# Substitutions in a nanobody against ApaG

The target was protein ApaG from Pseudomonadota: MDSFTTKTYSEITHAIRVSATPFFIDEESSHEQSQYLWAYQIRIENLSPHEVQLKRRHWEILDAYGHKQLIDGDGIIGQQPTIKPGDAIEYTSSAPLPTPSGVMQGYYVMVSNTGEELEVTIPAFSLDSPYQARIIN

The starting nanobody, numbered sequentially along its chain: EVQLVESGGGLVQTGDSLRLSCAASGSPYSFIYMAWFRQAPGKQRELVARVLSSGILNYADFAKVRFTISRDTAKQTVYLQMSSLRPEDTAVYYCAVRTLSGRYWGQGTQVTVSS

The two are predicted to dock like this:
């Protein structure tokens, strides 16, 4: 269990709510080797009256040295799920960093059952750990 | 809640190759990684290789050259291709899945490498 308070970040775009909850996994990390692992749980709620299908994802990951990694890919966890009106899906994925902190953000590309392509924002969220710099009084 | 079934272990000769397989039950949406660990008699269980849900691979130093981890996401199956096996690779090999609730283990499959 990490020593920091976890926080859920949320944003609504095109009546689709995306929530992200990051978790630092201390036992899978090594401060000595500068290897830090987070899980992040994503919840995607379809608040619209239309069925949508998740087609692609785009992630931007910024580490504490300012280095940016871009991830562009089809679907999530090898799938392109369809979300009916009023339904939600959840999935958990992971982010390894060489620094004890960072920031993630991005978007999904979804297609509605009307054929419309939608860019759905993933809220920016911090990746925090007990090893990151902090102010001590 | 996650069940893991390993296969492919056995007795082989130094220099042989062997492919381990592990099928996982449960929702792939909850898997943080799938991995192979090993434990020789009297030794601590150690990571061999893992594949993160993002697709990123991590290898132990001893495994980087001789072993390859791969994943079939549709079948929820992870593989370990082991080449140029040495007697030092003799161990019980365990499949593992990590979720937010913890790490789940298979029963293990014995790999024995004779001189």
């Amino acid at each position: 269990m990490d020593s920091f308070t976890t926080k859920t970040y949320s944003e609504i775009t095109h009546a689709i709510r995306v929530s992200a909850t990051p978790f630092f996994i201390d036992e899978e990390s090594s401060h000595e080797q500068s290897q830090y692992l987070w899980a992040y749980q994503i919840r995607i709620e379809n608040l619209s009256p239309h069925e949508v299908q998740l087609k692609r994802r785009h992630w931007e990951i910024l580490d504490a040295y300012g280095h940016k990694q871009l991830i562009d890919g089809d679907g999530i966890i090898g799938q392109q799920p369809t979300i009916k009106p009023g339904d939600a899906i959840e999935y958990t994925s992971s982010a390894p960093l060489p620094t004890p902190s960072g920031v993630m953000q991005g978007y999904y590309v979804m297609v509605s059952n009307t054929g419309e392509e939608l860019e759905v924002t993933i809220p920016a969220f911090s990746l925090d750990s007990p090893y990151q710099a902090r102010i001590i009084n | 809640e996650v069940q893991l079934v390993e296969s492919g272990g056995g007795l082989v000769q130094t220099g042989d190759s062997l492919r381990l397989s592990c099928a996982a039950s449960g929702s792939p949406y909850s898997f943080i990684y799938m991995a192979w660990f090993r434990q020789a008699p009297g030794k601590q269980r150690e990571l061999v290789a893992r594949v993160l849900s993002s697709g990123i691979l991590n290898y132990a130093d001893f495994a980087k050259v001789r072993f390859t981890i791969s994943r079939d996401t549709a079948k929820q199956t992870v593989y370990l291709q082991m080449s140029s096996l040495r007697p030092e690779d003799t161990a019980v090999y365990y499949c593992a899945v990590r979720t937010l609730s913890g790490r789940y283990w298979g029963q293990g499959t014995q790999v024995t490498v004779s001189s």

Both the structures and the outcomes come from a prediction model, not from measurement, and real binding may differ.

(1) We begin with p.Ile32Val in CDR1 and p.Ser54Pro in CDR2, which together were predicted to be helpful. Ile32 had packed against the target's Ile25, Ala39 and Thr92. The smaller valine kept only Ile25, but its backbone gained a hydrogen bond to the target's Ser94. Proline, like serine before it, only grazed the target, though it may have stiffened its loop. Neither substitution could take sole credit, and both went into the reference, the best design so far.

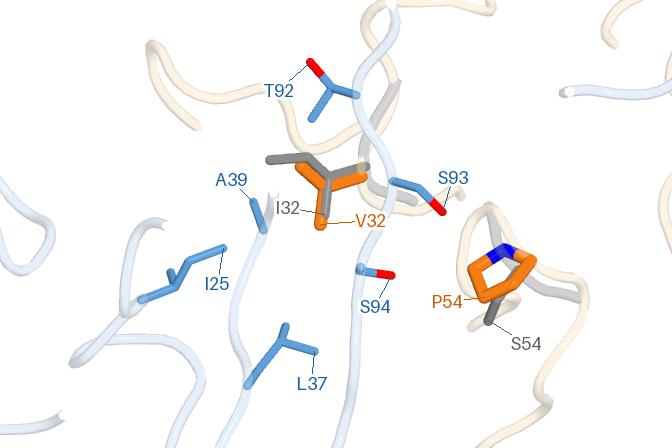
p.Ile32Val and p.Ser54Pro near the target's Ile25, Ala39 and Ser94, with old side chains gray, new ones orange and target residues blue. Only one of the repeated predictions is pictured each time, with dashes for its possible hydrogen bonds; some don't hold up in repeat predictions, and the text doesn't count them.

(2) With p.Arg50Leu and p.Ser53Asp, both in CDR2, the nanobody was less likely to bind, by the model. Leucine could not replace the salt bridge from Arg50 to the target's Glu28. Aspartate gave up serine's hydrogen bonds to the target's Ser93 and Ser94, pairing with Arg57 and touching Ile77 instead. A new salt bridge apparently did not cover the losses, and the reference stood.

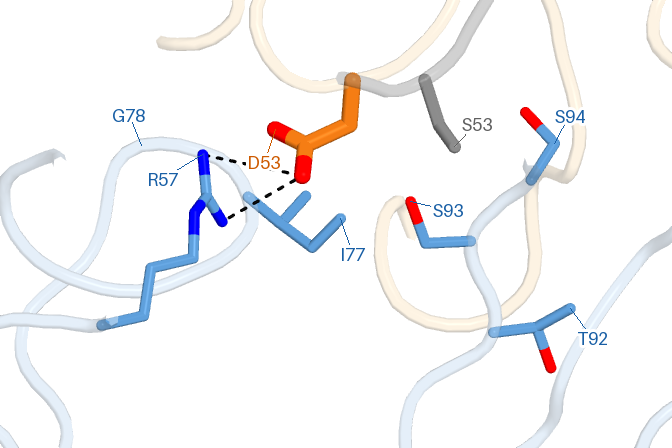
p.Ser53Asp near the target's Arg57, Ile77, Ser93 and Ser94.

(3) On its own, p.Arg50Asn was predicted to be harmful and was dropped. Short, neutral asparagine made no lasting contact where arginine had reached the target's Glu28. That suggested the salt bridge mattered in this reference.

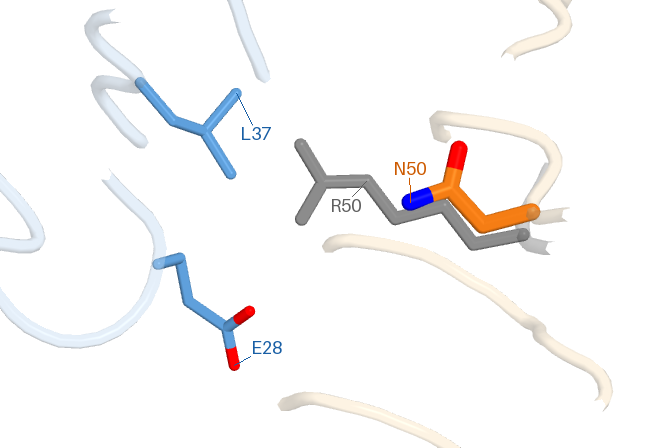
p.Arg50Asn near the target's Glu28 and Leu37.

(4) Next came p.Pro28Val in CDR1 with p.Arg98Gln in CDR3, a mutant far less likely to bind, by the model. Valine packed against the target's Ile77, which proline had only brushed. But uncharged glutamine lost arginine's salt bridges to the target's Glu27 and Glu28, and the binder's Val32 lost its backbone hydrogen bond. The missing charge was the likelier culprit. Neither substitution was kept.

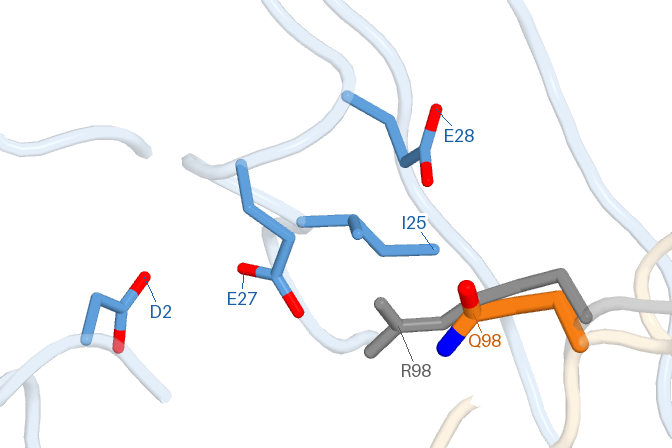
p.Arg98Gln near the target's Glu27 and Glu28.

(5) Two aromatic exchanges in CDR1, p.Tyr29Trp and p.Tyr33Phe, were predicted to be helpful as a pair. Tryptophan gave up tyrosine's hydrogen bond to the target's Gln79, but its broader ring added Ile76 and Pro81 to the packing on Ile77, Gln79 and Tyr91. The backbone hydrogen bond with the target's Thr92 held. Phenylalanine lost the hydrogen bond to the target's Glu28, still lay against it, and added Leu37. The binder's Val32 also reached the target's Ala39. Wider nonpolar contact seemed to outweigh the lost hydrogen bonds, and this became the reference.

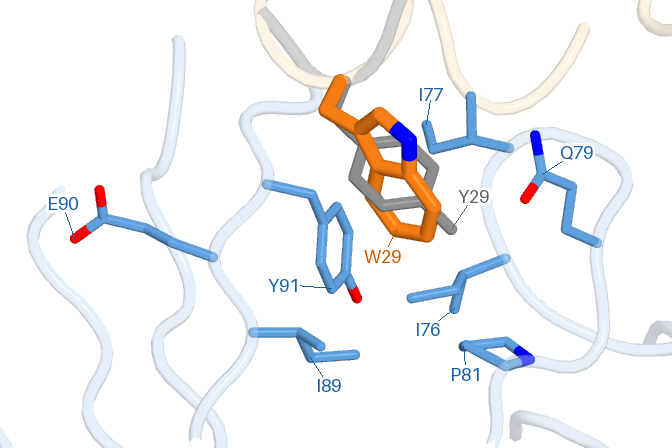
p.Tyr29Trp among the target's Ile76, Ile77, Gln79, Pro81 and Tyr91.

(6) The single substitution p.Arg98Ile was predicted to be very harmful and was discarded. Arginine had both packed against and paired with the target's Glu27 and Glu28, whereas isoleucine hardly reached Glu28. The binder's Trp29 also slipped off the target's Pro81. Here we had more direct evidence that this acidic loop favored a long, positive side chain.

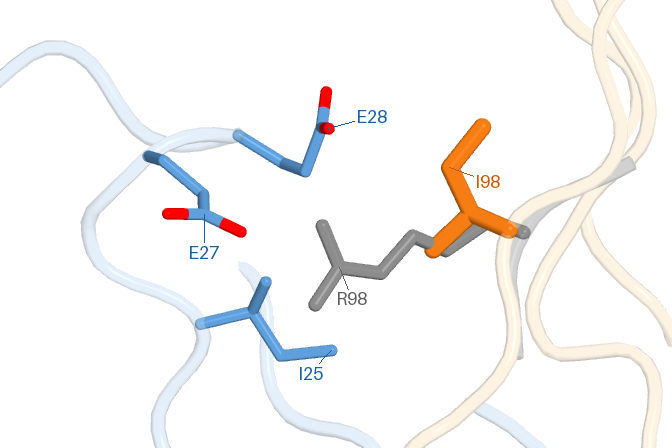
p.Arg98Ile near the target's Ile25, Glu27 and Glu28.

(7) Combining p.Phe31Tyr in CDR1 with p.Arg50Lys was predicted to be harmless, but no gain, so the reference stayed. Either ring at position 31 only skimmed the target's Thr92. Notice that Arg50 had by now lost its steady salt bridge to the target's Glu28, and lysine was similarly detached. Conservative changes at marginal contacts presumably had little to disturb.

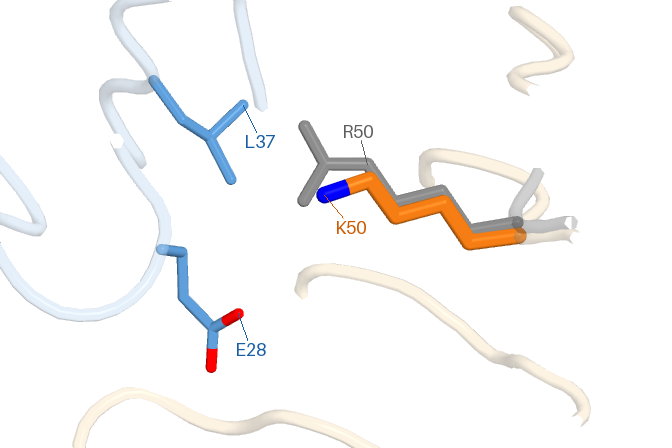
p.Arg50Lys near the target's Glu28 and Leu37.

(8) The model made the mutant with p.Trp29Ser and p.Val32Leu much less likely to bind, and it was set aside. Serine kept the backbone bond with the target's Thr92 and the contact with Tyr91, but left the loop from Ile76 to Pro81 uncovered. The binder's Pro28 lost the target's Ile77 too. Leucine retained valine's contacts and added the target's Thr92, so the missing ring was the more plausible cause.

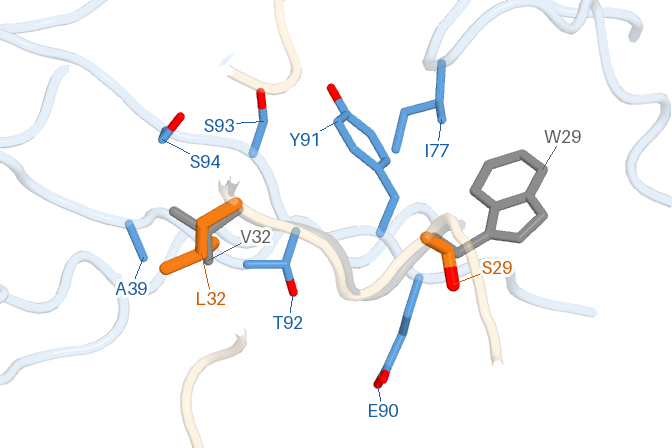
p.Trp29Ser and p.Val32Leu near the target's Ala39, Ile77, Tyr91 and Thr92.

(9) With p.Pro28Ile alone, the nanobody was more likely to bind, by the model, and this became the reference. Both residues packed against the target's Ile77, and the neighboring Trp29 actually lost that contact, so the contacts did not explain the gain. Isoleucine may have fitted the hydrophobic surface better or freed the CDR1 backbone.

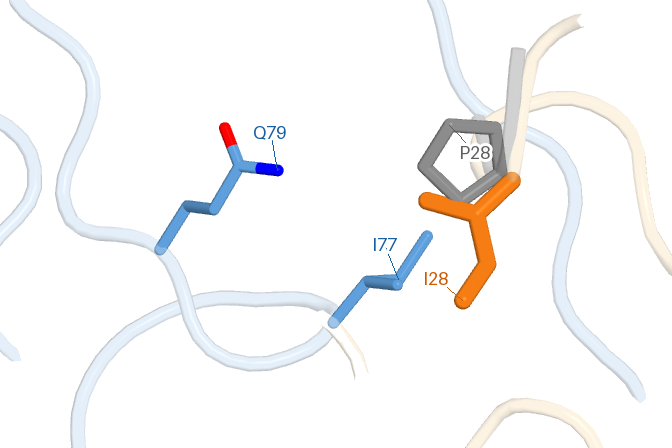
p.Pro28Ile beside the target's Ile77 and Gln79.

(10) Together, p.Trp29Val and the CDR3 substitution p.Arg103Asn were predicted to be severely harmful and were rejected. Valine lost all of tryptophan's steady contacts, including the backbone bond. Asparagine lost the salt bridge to the target's Glu28. The binder's Ser30, Arg50 and Ser53 picked up polar contacts, apparently without compensating. With two anchors removed at once, the blame could not be divided.

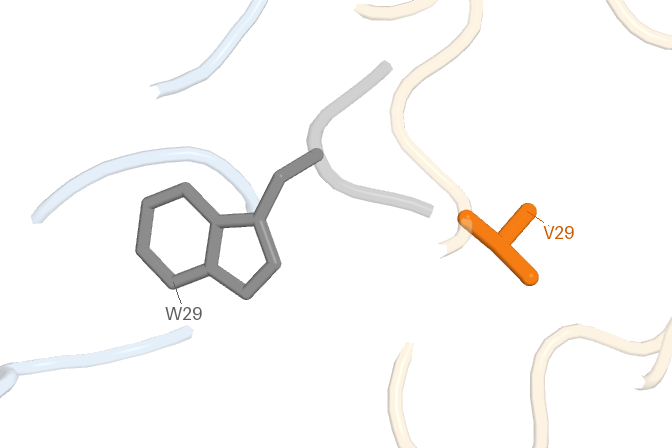
p.Trp29Val, with the old binder laid onto the new pose and no target residue close enough to draw.

(11) In CDR3, p.Leu100Ile was predicted to be harmless and left the reference unchanged. Isoleucine kept leucine's packing on the target's Phe23 and added Ala39 and Thr92, while the binder's framework residue Thr73 lost the target's Ile77. Either hydrophobic isomer seemed to serve, and extra contacts did not guarantee a better prediction.

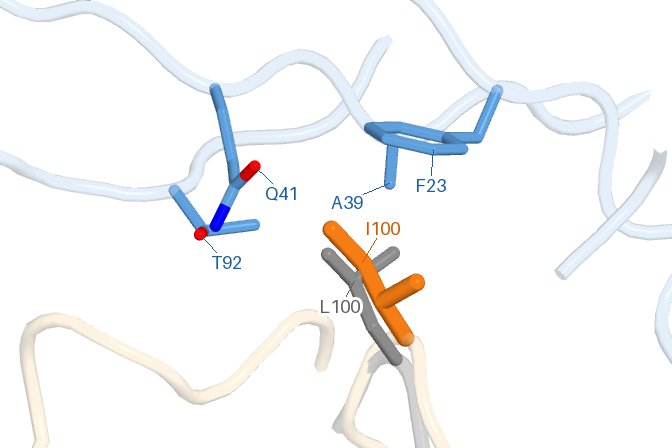
p.Leu100Ile near the target's Phe23, Ala39 and Thr92.

(12) The mutant carrying p.Trp29Asp and p.Phe33Tyr was less likely to bind, by the model, and was not kept. Aspartate retained the target's Tyr91 and the Thr92 backbone bond, but lost Ile76, Gln79 and Pro81. Tyrosine recovered its hydrogen bond to the target's Glu28 at the expense of Leu37, and the binder's Arg50 paired with that glutamate again. Once more, polar gains seemed a poor exchange for nonpolar packing.

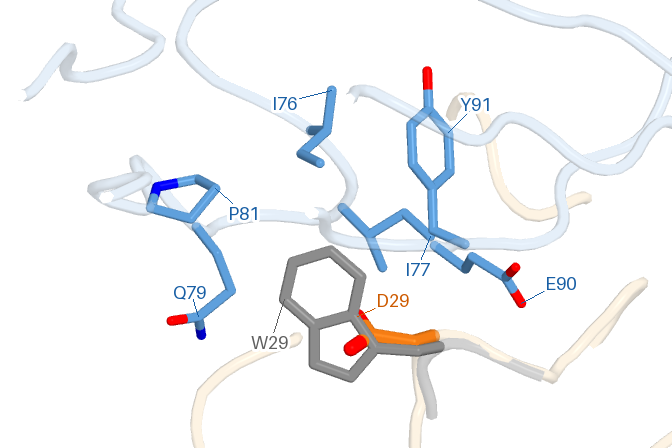
p.Trp29Asp near the target's Ile76, Gln79, Pro81 and Tyr91.

(13) Pairing p.Ser53Thr with p.Leu100Ile made binding about as likely as before, by the model, and the reference held. Threonine traded serine's hydrogen bonds to the target's Thr92 and Ser93 for packing on Ile77, while staying against Ser93. Ile100 made the same contacts as in mutant 11. Since that substitution had been neutral alone, threonine appeared tolerable too, even without those bonds.

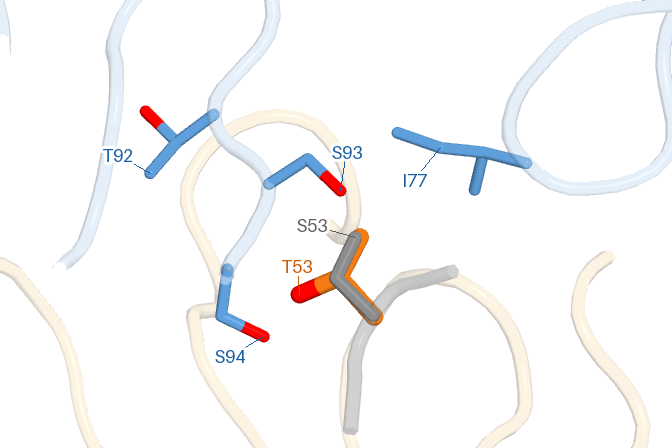
p.Ser53Thr near the target's Ile77, Thr92 and Ser93.

(14) The prediction for p.Ile28Val with p.Ser53Leu was strongly harmful, and neither went forward. Valine still packed against the target's Ile77. Leucine lost serine's side-chain interactions and bonded to the target's Ser93 and Ser94 only through its backbone. It may have been too bulky beside this strand, although a cost from valine could not be excluded.

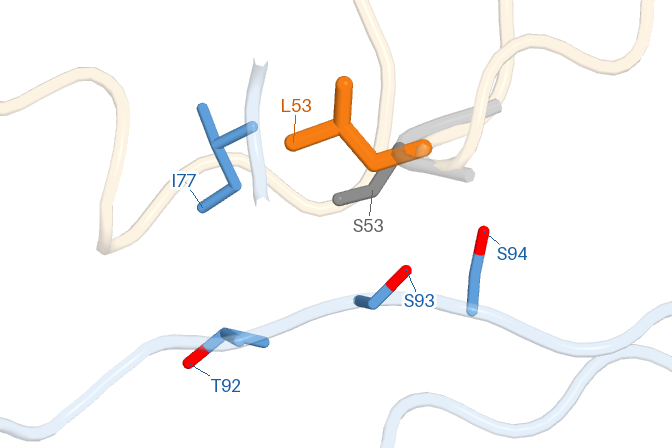
p.Ser53Leu near the target's Thr92, Ser93 and Ser94.

(15) By itself, p.Ser53Arg left the nanobody far less likely to bind, by the model, and was dropped. Arginine replaced serine's hydrogen bonds with backbone bonds to the target's Ser93 and Ser94, and packed on Ile77 and Ser93. Despite some gains elsewhere, the binder's Trp29 lost the target's Pro81, and Val32 lost both Ile25 and its bond to Ser94. A large residue here probably displaced CDR1.

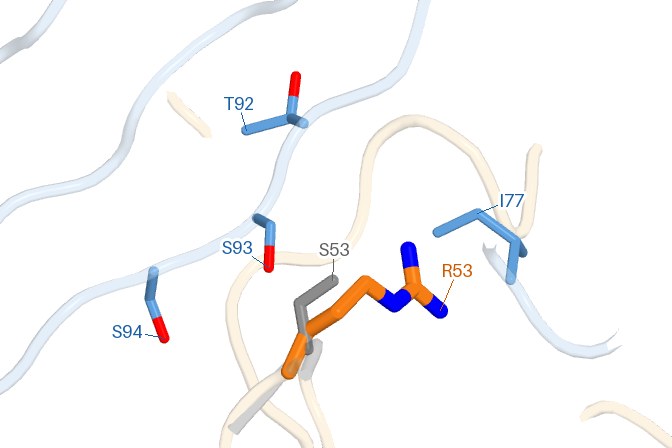
p.Ser53Arg near the target's Ile77, Ser93 and Ser94.

(16) Then came p.Leu52Lys in CDR2 with p.Arg98Val, predicted to be very harmful and also discarded. Lysine left the target's hydrophobic Leu37 and Pro96 for packing and a hydrogen bond at Ser94. Valine could not maintain arginine's salt bridge to the target's Glu28, and CDR1 lost the same contacts as in mutant 15. Because other replacements of Arg98 had fared as poorly, lysine's share was unclear.

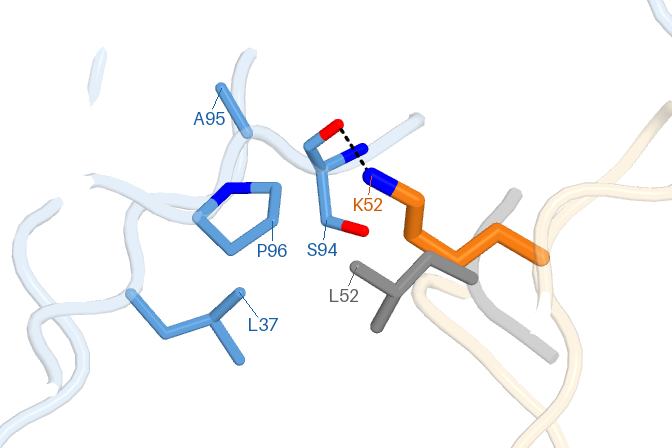
p.Leu52Lys near the target's Leu37, Ser94 and Pro96.

(17) Binding was much less likely, by the model, with p.Phe33Leu and p.Leu52Ala, so the reference remained. Leu33 still touched the target's Glu28 but not Leu37, and alanine reached neither Leu37 nor Pro96. The binder's Arg50 regained its salt bridge, while Val32 and Thr73 each lost packing. Shrinking both side chains probably left this hydrophobic patch poorly covered.

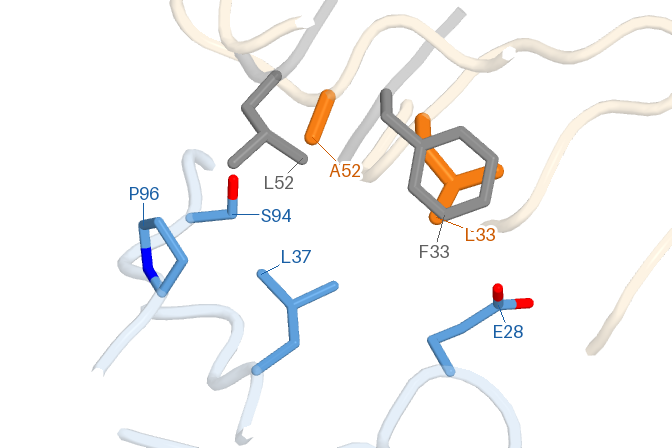
p.Phe33Leu and p.Leu52Ala near the target's Glu28, Leu37 and Pro96.

(18) The combination of p.Phe33Val and p.Pro54Ser was predicted to be highly harmful and was not adopted. Valine kept the target's Glu28 but lost Leu37, and serine lost the packing that proline by now made on Ser94. The binder's Ile28 and Val32 also shed contacts, while Arg50 and Ser53 gained polar ones. The ring, the proline or both may have been holding the loops in place.

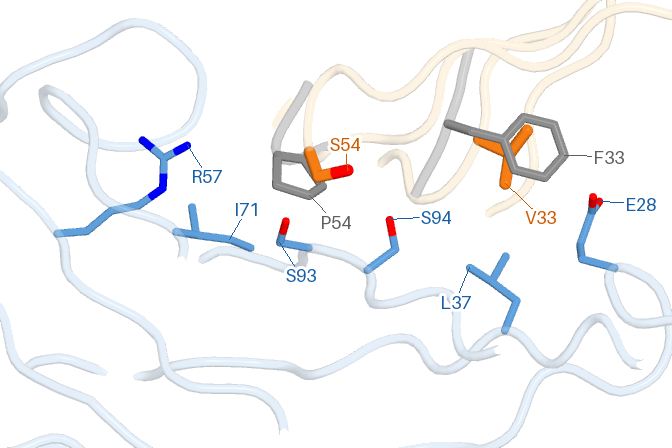
p.Phe33Val and p.Pro54Ser near the target's Glu28, Leu37 and Ser94.

The best design overall was mutant 9, carrying p.Pro28Ile, p.Tyr29Trp, p.Ile32Val, p.Tyr33Phe and p.Ser54Pro. By the model, it was far more likely to bind than the start, and its interface was predicted with confidence.

Its sequence was: EVQLVESGGGLVQTGDSLRLSCAASGSIWSFVFMAWFRQAPGKQRELVARVLSPGILNYADFAKVRFTISRDTAKQTVYLQMSSLRPEDTAVYYCAVRTLSGRYWGQGTQVTVSS

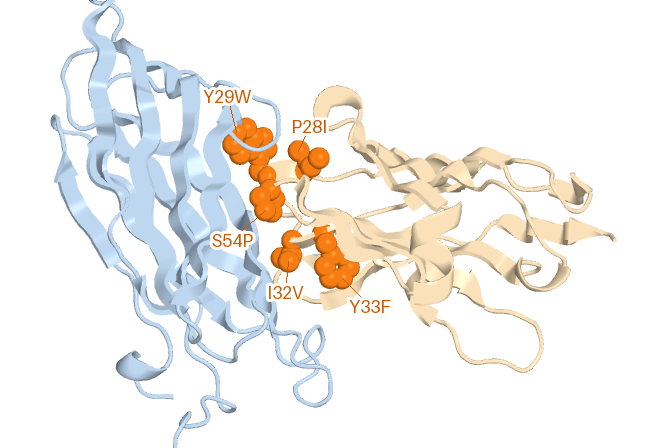
The final complex, with the target pale blue, the binder pale orange and side chains differing from the start as orange spheres.

So what did this target want? The predictions favored a large aromatic at binder position 29, covering the target's Ile76, Gln79, Pro81 and Tyr91, with isoleucine at 28 against Ile77. They favored phenylalanine at 33 and leucine at 52 over the target's Leu37 and Pro96, and valine at 32 with proline at 54 along the strand around Ser94, though these, like tryptophan, were only tested in pairs. Binder position 53 suited a small serine or threonine, and position 100 took leucine or isoleucine against the target's Phe23. The target's acidic Glu28 called for arginine at 98, supported by the binder's Arg103 and, less steadily, Arg50. The things to avoid, by the model, were removing the charge at 98, putting bulk at 53, and shrinking the side chains that covered the hydrophobic patches.